Engineer: The target is an IS200/IS605 family transposase from Flammeovirga: MSHSNNNLWIHLVWSTKEKCPFFTKDILDNKVLPLIKEIAIKEGYQIDAINGYKDHIHCLLLLPNSVSLSTLVKKLKGKSSFLINENEFFKNKFQWGIGYFAVSVSPRFINSTRSYISAQWEKHEKLSLDAELDYFESLTVIT

The starting minibinder is: QDDDNRQTIYLADIEESKFRAVEAELEKRFGARVVADEEKSTITVYNVVDEAYVVELLSRFLR

The two are predicted to dock like this:
């Protein structure tokens, strides 16, 4: 084991099956996100920030060296999909998509990552990536 | 070189063609700062300035 135990910050992202837009903001905030947080607590996983949009989840977490990322993701996705369906959160059968991606986060970027996660609904409701770039360019020219 | 300036991207349960597409897209934006390790299913990017932008790009690219 390393004696310089710097915790590994991870920005984890996964989606619903085929990007199906299962989530409203209300059910996400009041049912889905609290459920995932509860699962993480029971498993001993430290979630720092969690949010999502209609079809995906963003999670900032502190991964201990003793836990593999793949095991953590399998637990969160597997248990949450089971409980979502058992408690009938949605009219249709709920499924997560296959796979995930994650990015390591340097400690100095933790605050900007938190801000990015907290703003998911505002960001996605506003602009596509291409429109976002055009918008920034128009503002730069005007100002 | 600098441990504080690297970002590791973990890609699991992803097709090889998508892994290569992600690698190519990152190389387009970050050039020689991109190092892929297909056996570990990771891509490392050095000297990243905006980690949240990388996540946003990947979120939209990996559908």
């Amino acid at each position: 084991m390393s004696h310089s135990n710097n915790n590994l910050w991870i920005h984890l992202v996964w989606s619903t099956k085929e990007k199906c837009p299962f989530f409203t903001k209300d059910i996400l905030d009041n049912k889905v996100l609290p459920l995932i947080k509860e699962i993480a607590i029971k498993e001993g996983y430290q979630i720092d920030a969690i949010n999502g949009y209609k079809d995906h989840i963003h999670c900032l977490l502190l991964l201990p060296n003793s836990v593999s990322l793949s095991t953590l993701v399998k637990k969160l996705k597997g248990k949450s999909s089971f409980l979502i369906n058992e408690n009938e959160f949605f009219k249709n059968k709920f499924q997560w998509g296959i796979g995930y991606f994650a990015v390591s986060v340097s400690p100095r970027f933790i605050n900007s990552t938190r801000s990015y996660i907290s703003a998911q609904w505002e960001k996605h409701e506003k602009l596509s990536l291409d429109a976002e770039l055009d918008y920034f360019e128009s503002l730069t020219v005007i100002t | 070189q600098d441990d504080d300036n690297r970002q590791t991207i973990y890609l699991a349960d992803i097709e090889e063609s998508k892994f290569r597409a992600v690698e190519a897209e990152l190389e387009k934006r970050f050039g020689a700062r991109v190092v892929a390790d297909e056996e570990k299913s990771t891509i490392t990017v050095y000297n990243v300035v905006d980690e949240a932008y990388v996540v946003e790009l990947l979120s939209r690219f990996l559908r």

How does it sit?

Analyst: Every structure and outcome here is a computed prediction, with no measurement behind it. The binder's first strand pairs with a target strand, its T8, Y10 and A12 making backbone hydrogen bonds to target S104, A102 and Y100. Its second helix lies across target F101 and V103 and reaches the helices carrying Y116 and L129.

Engineer: What does N5T do in the binder's opening loop?

Analyst: It is predicted to be neutral, so we keep the starting design. Asparagine hydrogen-bonds to target R108 while threonine only grazes it, suggesting that bond is dispensable.

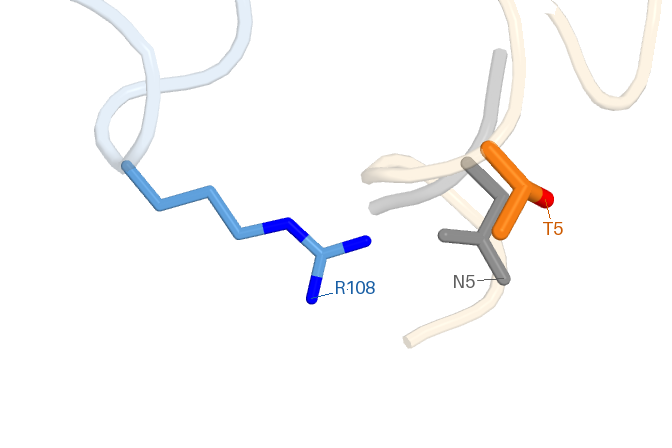
N5T beside target R108, with the old side chain gray, the new one orange and target residues blue. Only one of the repeated predictions is pictured each time, with dashes for its possible hydrogen bonds; the text follows the consensus of the predictions, so the two can differ.

Engineer: And L11R, in the first strand?

Analyst: That mutant is less likely to bind, by the model. Leucine only brushes target Y100 and F101, and the mutant cannot be placed reliably, so contacts don't explain the loss.

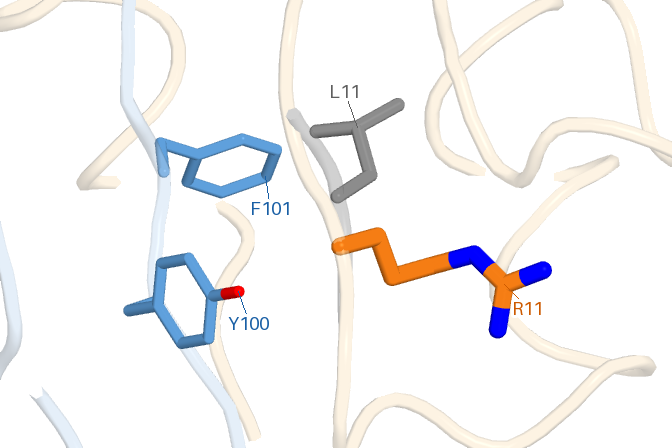
L11R near target Y100 and F101.

Engineer: How about Q7K+E56K?

Analyst: The pair is predicted to weaken binding. Binder Q7 rests on target V103, and E56, in the second helix, hydrogen-bonds to target Y116. Where the lysines would sit is uncertain, and either could be responsible.

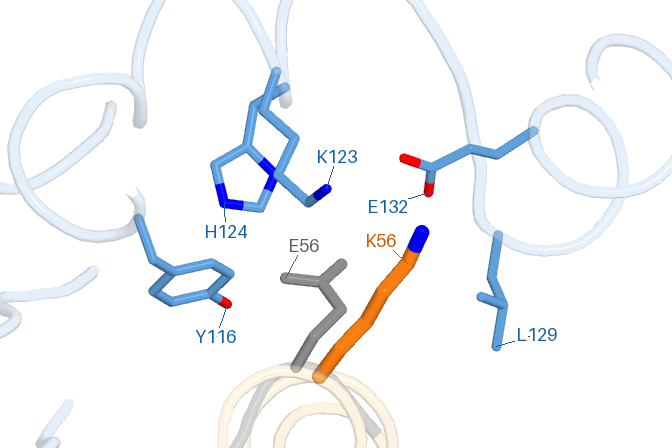
E56K laid onto the earlier design's pose, near target Y116, K123 and E132.

Engineer: What happens with I9M+R60H?

Analyst: It is predicted to be deleterious. Binder I9 lies against target V103, while R60 meets target L129 and forms a salt bridge with E132. Histidine, shorter and mostly uncharged, might lose that bridge, but the pose is unreliable and the swaps aren't separated.

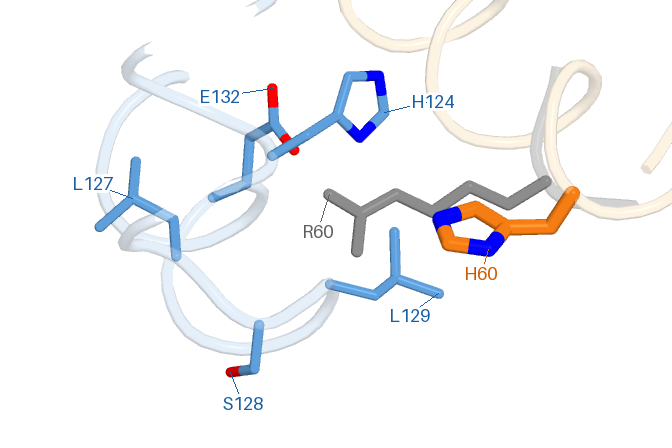
R60H near target L129 and E132.

Engineer: And D13S, just past the strand?

Analyst: Predicted binding is about the same, and the starting design stays. Both side chains skim target I98 and G99. Elsewhere, binder R60 trades its contact with target L129 for a salt bridge to E137.

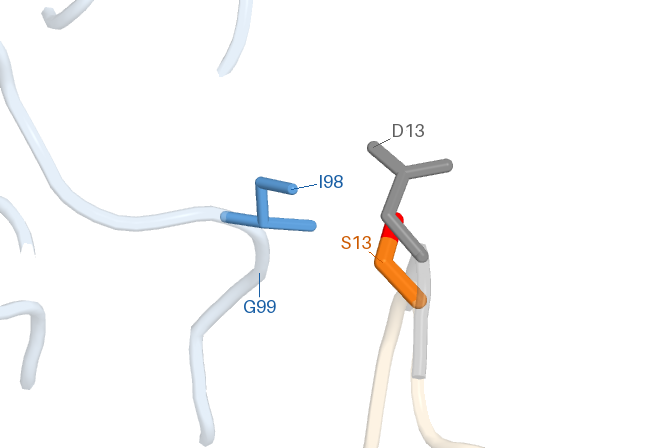
D13S beside target I98 and G99.

Engineer: What about A52L+R60L in the second helix?

Analyst: This mutant is more likely to bind, by the model, and becomes the best design so far. Binder L52 keeps alanine's contact with target Y116 and adds S112. L60 gives up arginine's contacts and settles against target F136, while binder Y53 picks up target L139. Broader hydrophobic packing may explain the gain, though neither swap can be credited alone.

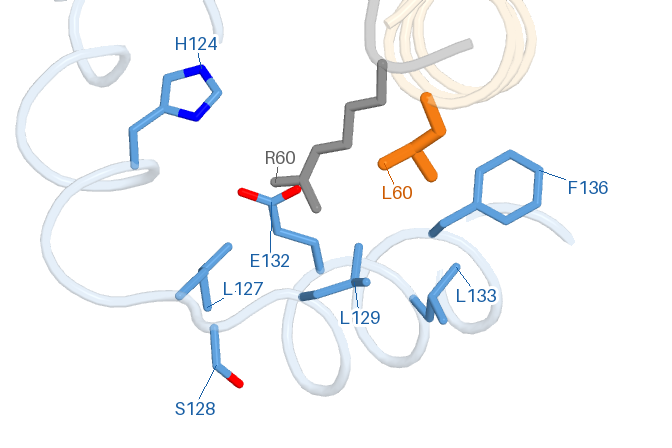
R60L among target L129, E132, L133 and F136.

Engineer: On that background, what does R6Y+R63H do?

Analyst: It is predicted to be neutral and is not kept. Binder position 6 stays at the fringe, near target S104. H63 rests against target K19, which arginine only grazes, but binder Y53 loses target L139.

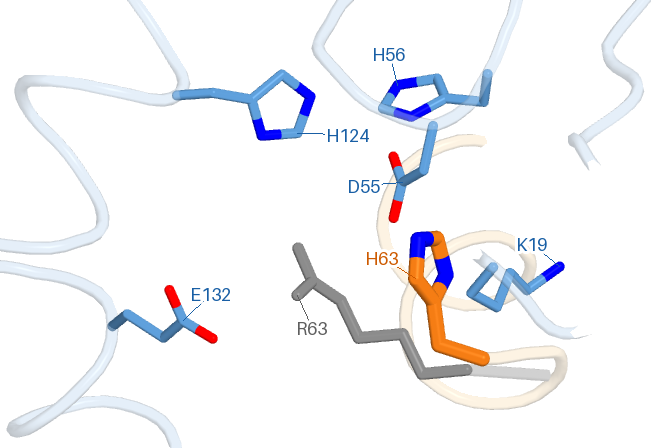
R63H near target K19 and H124.

Engineer: And Y10S, in the paired strand?

Analyst: That swap is predicted to weaken binding greatly. The tyrosine ring lies against target I10, L69 and A102, a hydrophobic patch beside the backbone pairing. Serine is probably too small and polar to cover it, and the mutant has no dependable placement.

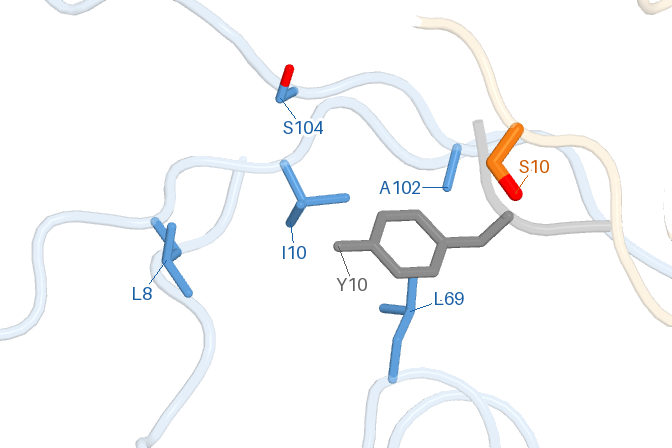
Y10S with target I10, L69 and A102.

Engineer: How does D50I+V54L fare?

Analyst: It is less likely to bind, by the model. The binder shifts, and its loop position 50, previously peripheral, takes over target V103 from helix position 54. Binder Y10, E51 and Y53 lose contact with target I10, V105 and F136, respectively. The added hydrophobic bulk seems to disturb the existing fit.

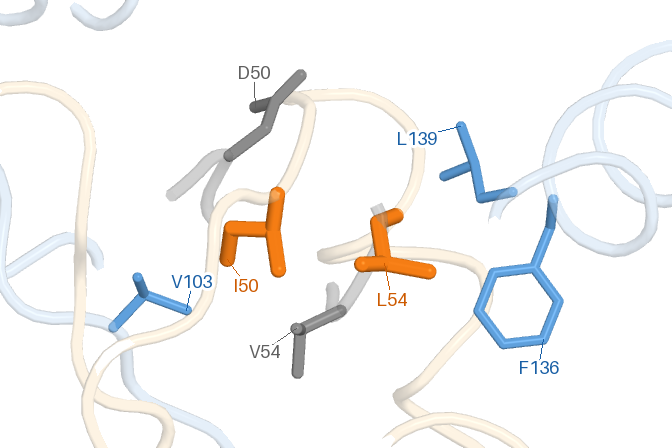
D50I+V54L with the old binder laid onto the new pose, near target V103, F136 and L139.

Engineer: What about Q7T?

Analyst: It is predicted to strengthen binding greatly, and joins A52L+R60L in the best design so far. The contacts don't explain so large a gain: glutamine lies against target V103, threonine scarcely reaches V103 and S104, and binder D13 gains target I98. Threonine's branched side chain favors strands, so it may steady the pairing edge.

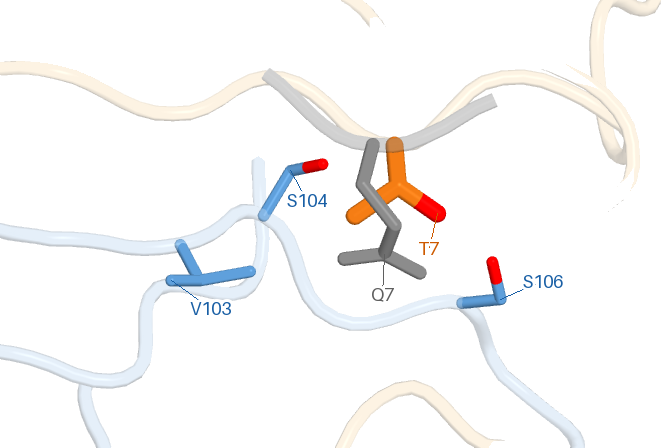
Q7T near target V103, S104 and S106.

Engineer: And Q1Y+V49I, both in loops?

Analyst: The pair is predicted to be deleterious, for no reason evident in the contacts. Binder position 1 has no lasting partner either way, and position 49 still only brushes target F109 and V141.

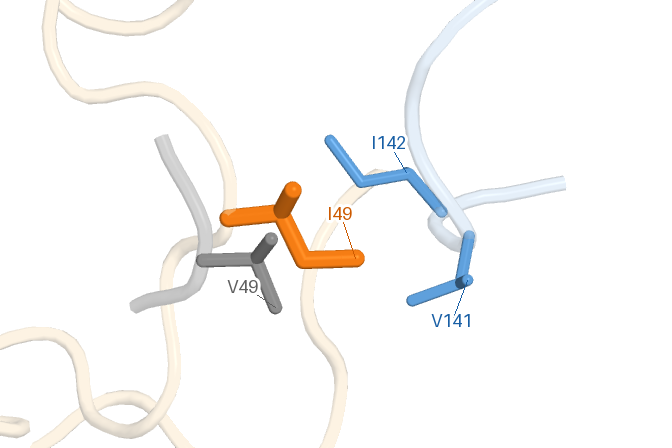
V49I beside target V141 and I142.

Engineer: What does Y10F+E56W do?

Analyst: This mutant is far less likely to bind, by the model. Phenylalanine preserves tyrosine's contacts. Tryptophan hydrogen-bonds to target E132 but forfeits glutamate's hydrogen bond to target Y116 and salt bridge to K123, while binder L57 and L60 come off target F136. That points toward E56W, although the missing tyrosine hydroxyl could also matter.

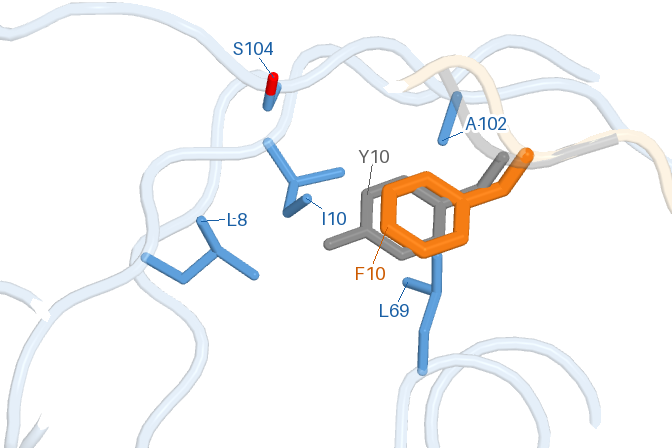
Y10F with target I10, L69 and A102.

Engineer: How about V49K+S59M?

Analyst: The pair is predicted to be beneficial and is carried into the best design so far. Binder S59 hardly reaches the target, whereas methionine's long, flexible side chain meets target H56, F101 and L129. Filling that space is a plausible reason, but the peripheral K49 may contribute too. Binder Y53 also gains target L133, as L57 and L60 leave target F136.

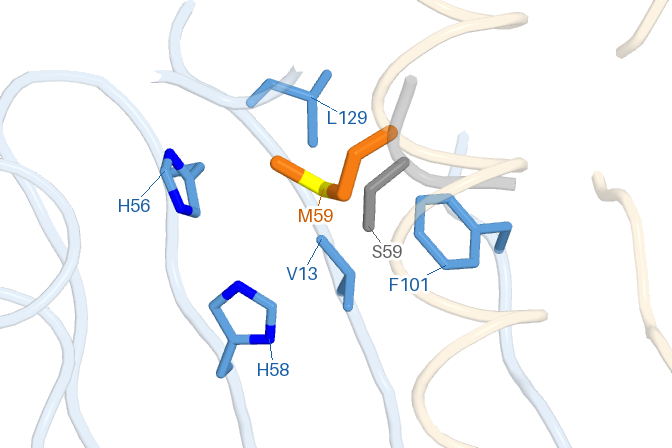
S59M among target H56, H58, F101 and L129.

Engineer: From there, what about T7M+E56A?

Analyst: It is predicted to weaken binding. Alanine keeps contact with target F136 but loses the bonds to Y116 and K123, along with the rest of glutamate's packing. Binder M7 lies against target V103, as glutamine does, but lacks threonine's strand preference. Either swap could be costly.

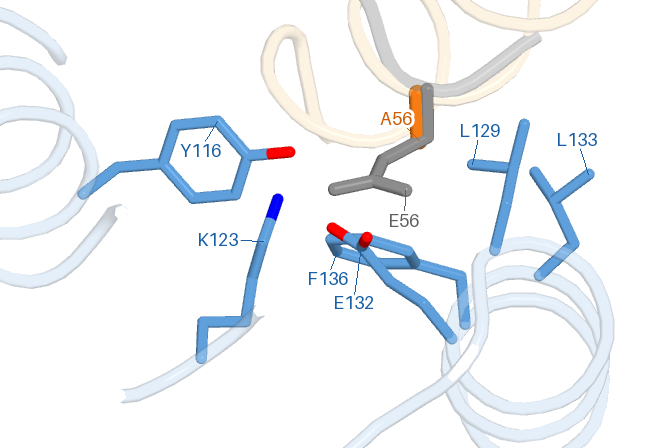
E56A near target Y116, K123 and F136.

Engineer: And A12I?

Analyst: The swap is predicted to be neutral, so alanine stays. Both residues rest on target Y100 and make the same backbone hydrogen bond, so the extra bulk apparently adds little.

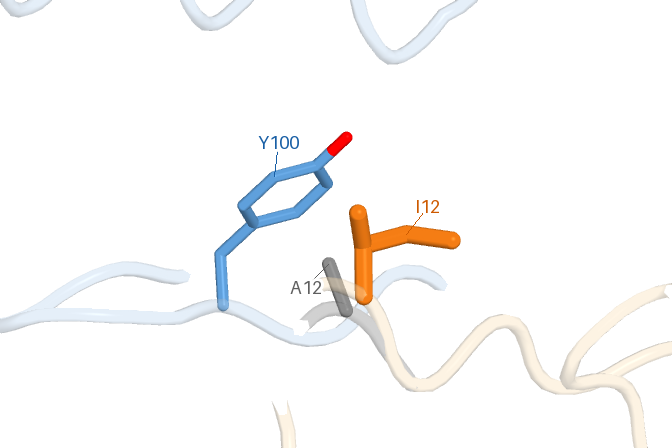
A12I beside target Y100.

Engineer: What happens with L58I+L60Y?

Analyst: The mutant is about as likely to bind, by the model, and is not kept. Binder position 58 still meets target F101, and position 60 still meets target L129 and L133. These sites seem to tolerate other hydrophobic shapes.

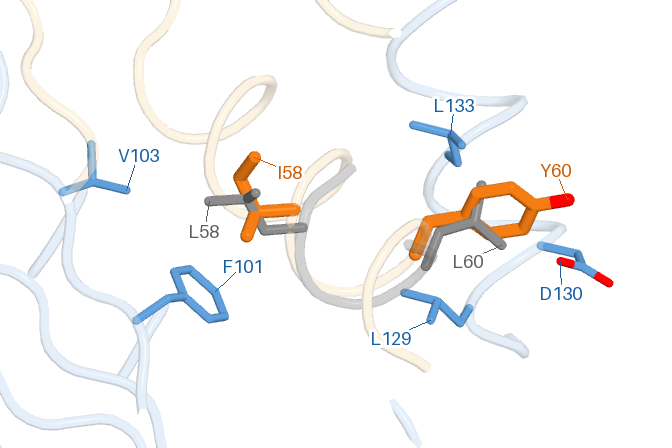
L58I+L60Y near target F101, L129 and L133.

Engineer: Which design comes out best overall?

Analyst: The one carrying Q7T+V49K+A52L+S59M+R60L, which has a confidently predicted interface and is far more likely to bind than the start, by the model: QDDDNRTTIYLADIEESKFRAVEAELEKRFGARVVADEEKSTITVYNVKDELYVVELLMLFLR

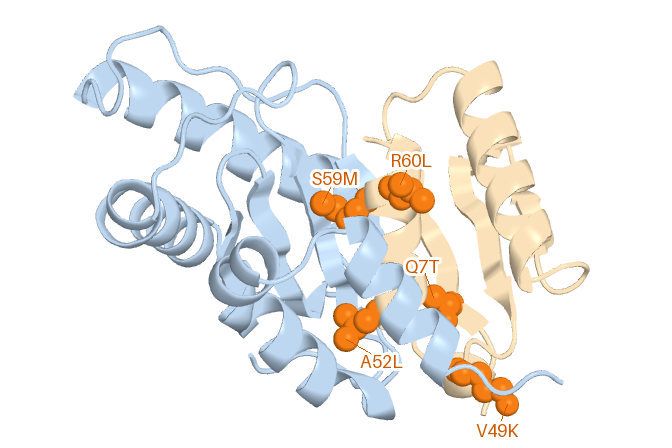
The final complex, with the target pale blue, the binder pale orange and side chains that differ from the start as orange spheres.

Engineer: So what does this target want from a binder?

Analyst: The predictions favor a strand that pairs with target Y100, A102 and S104 through binder positions 12, 10 and 8. It does best with threonine at 7 and an aromatic ring at 10, here tyrosine, covering target I10 and L69.

On the binder's helix, they favor a hydrophobic face: V55, L58, M59 and L62 around target F101, L52 against target Y116, and L60 on target L129 and L133. Two glutamates add polar links, E51 to target S106 and E56 to target Y116 and K123. The support for L52, M59 and L60 comes from paired swaps, and that for E51, V55 and L62 from contacts alone.

The predictions argue against serine at binder position 10, arginine at 11, and hydrophobic bulk added at 50 and 54 together. They also favor keeping E56, since every mutant replacing it is predicted to bind less well, though each carries a second swap.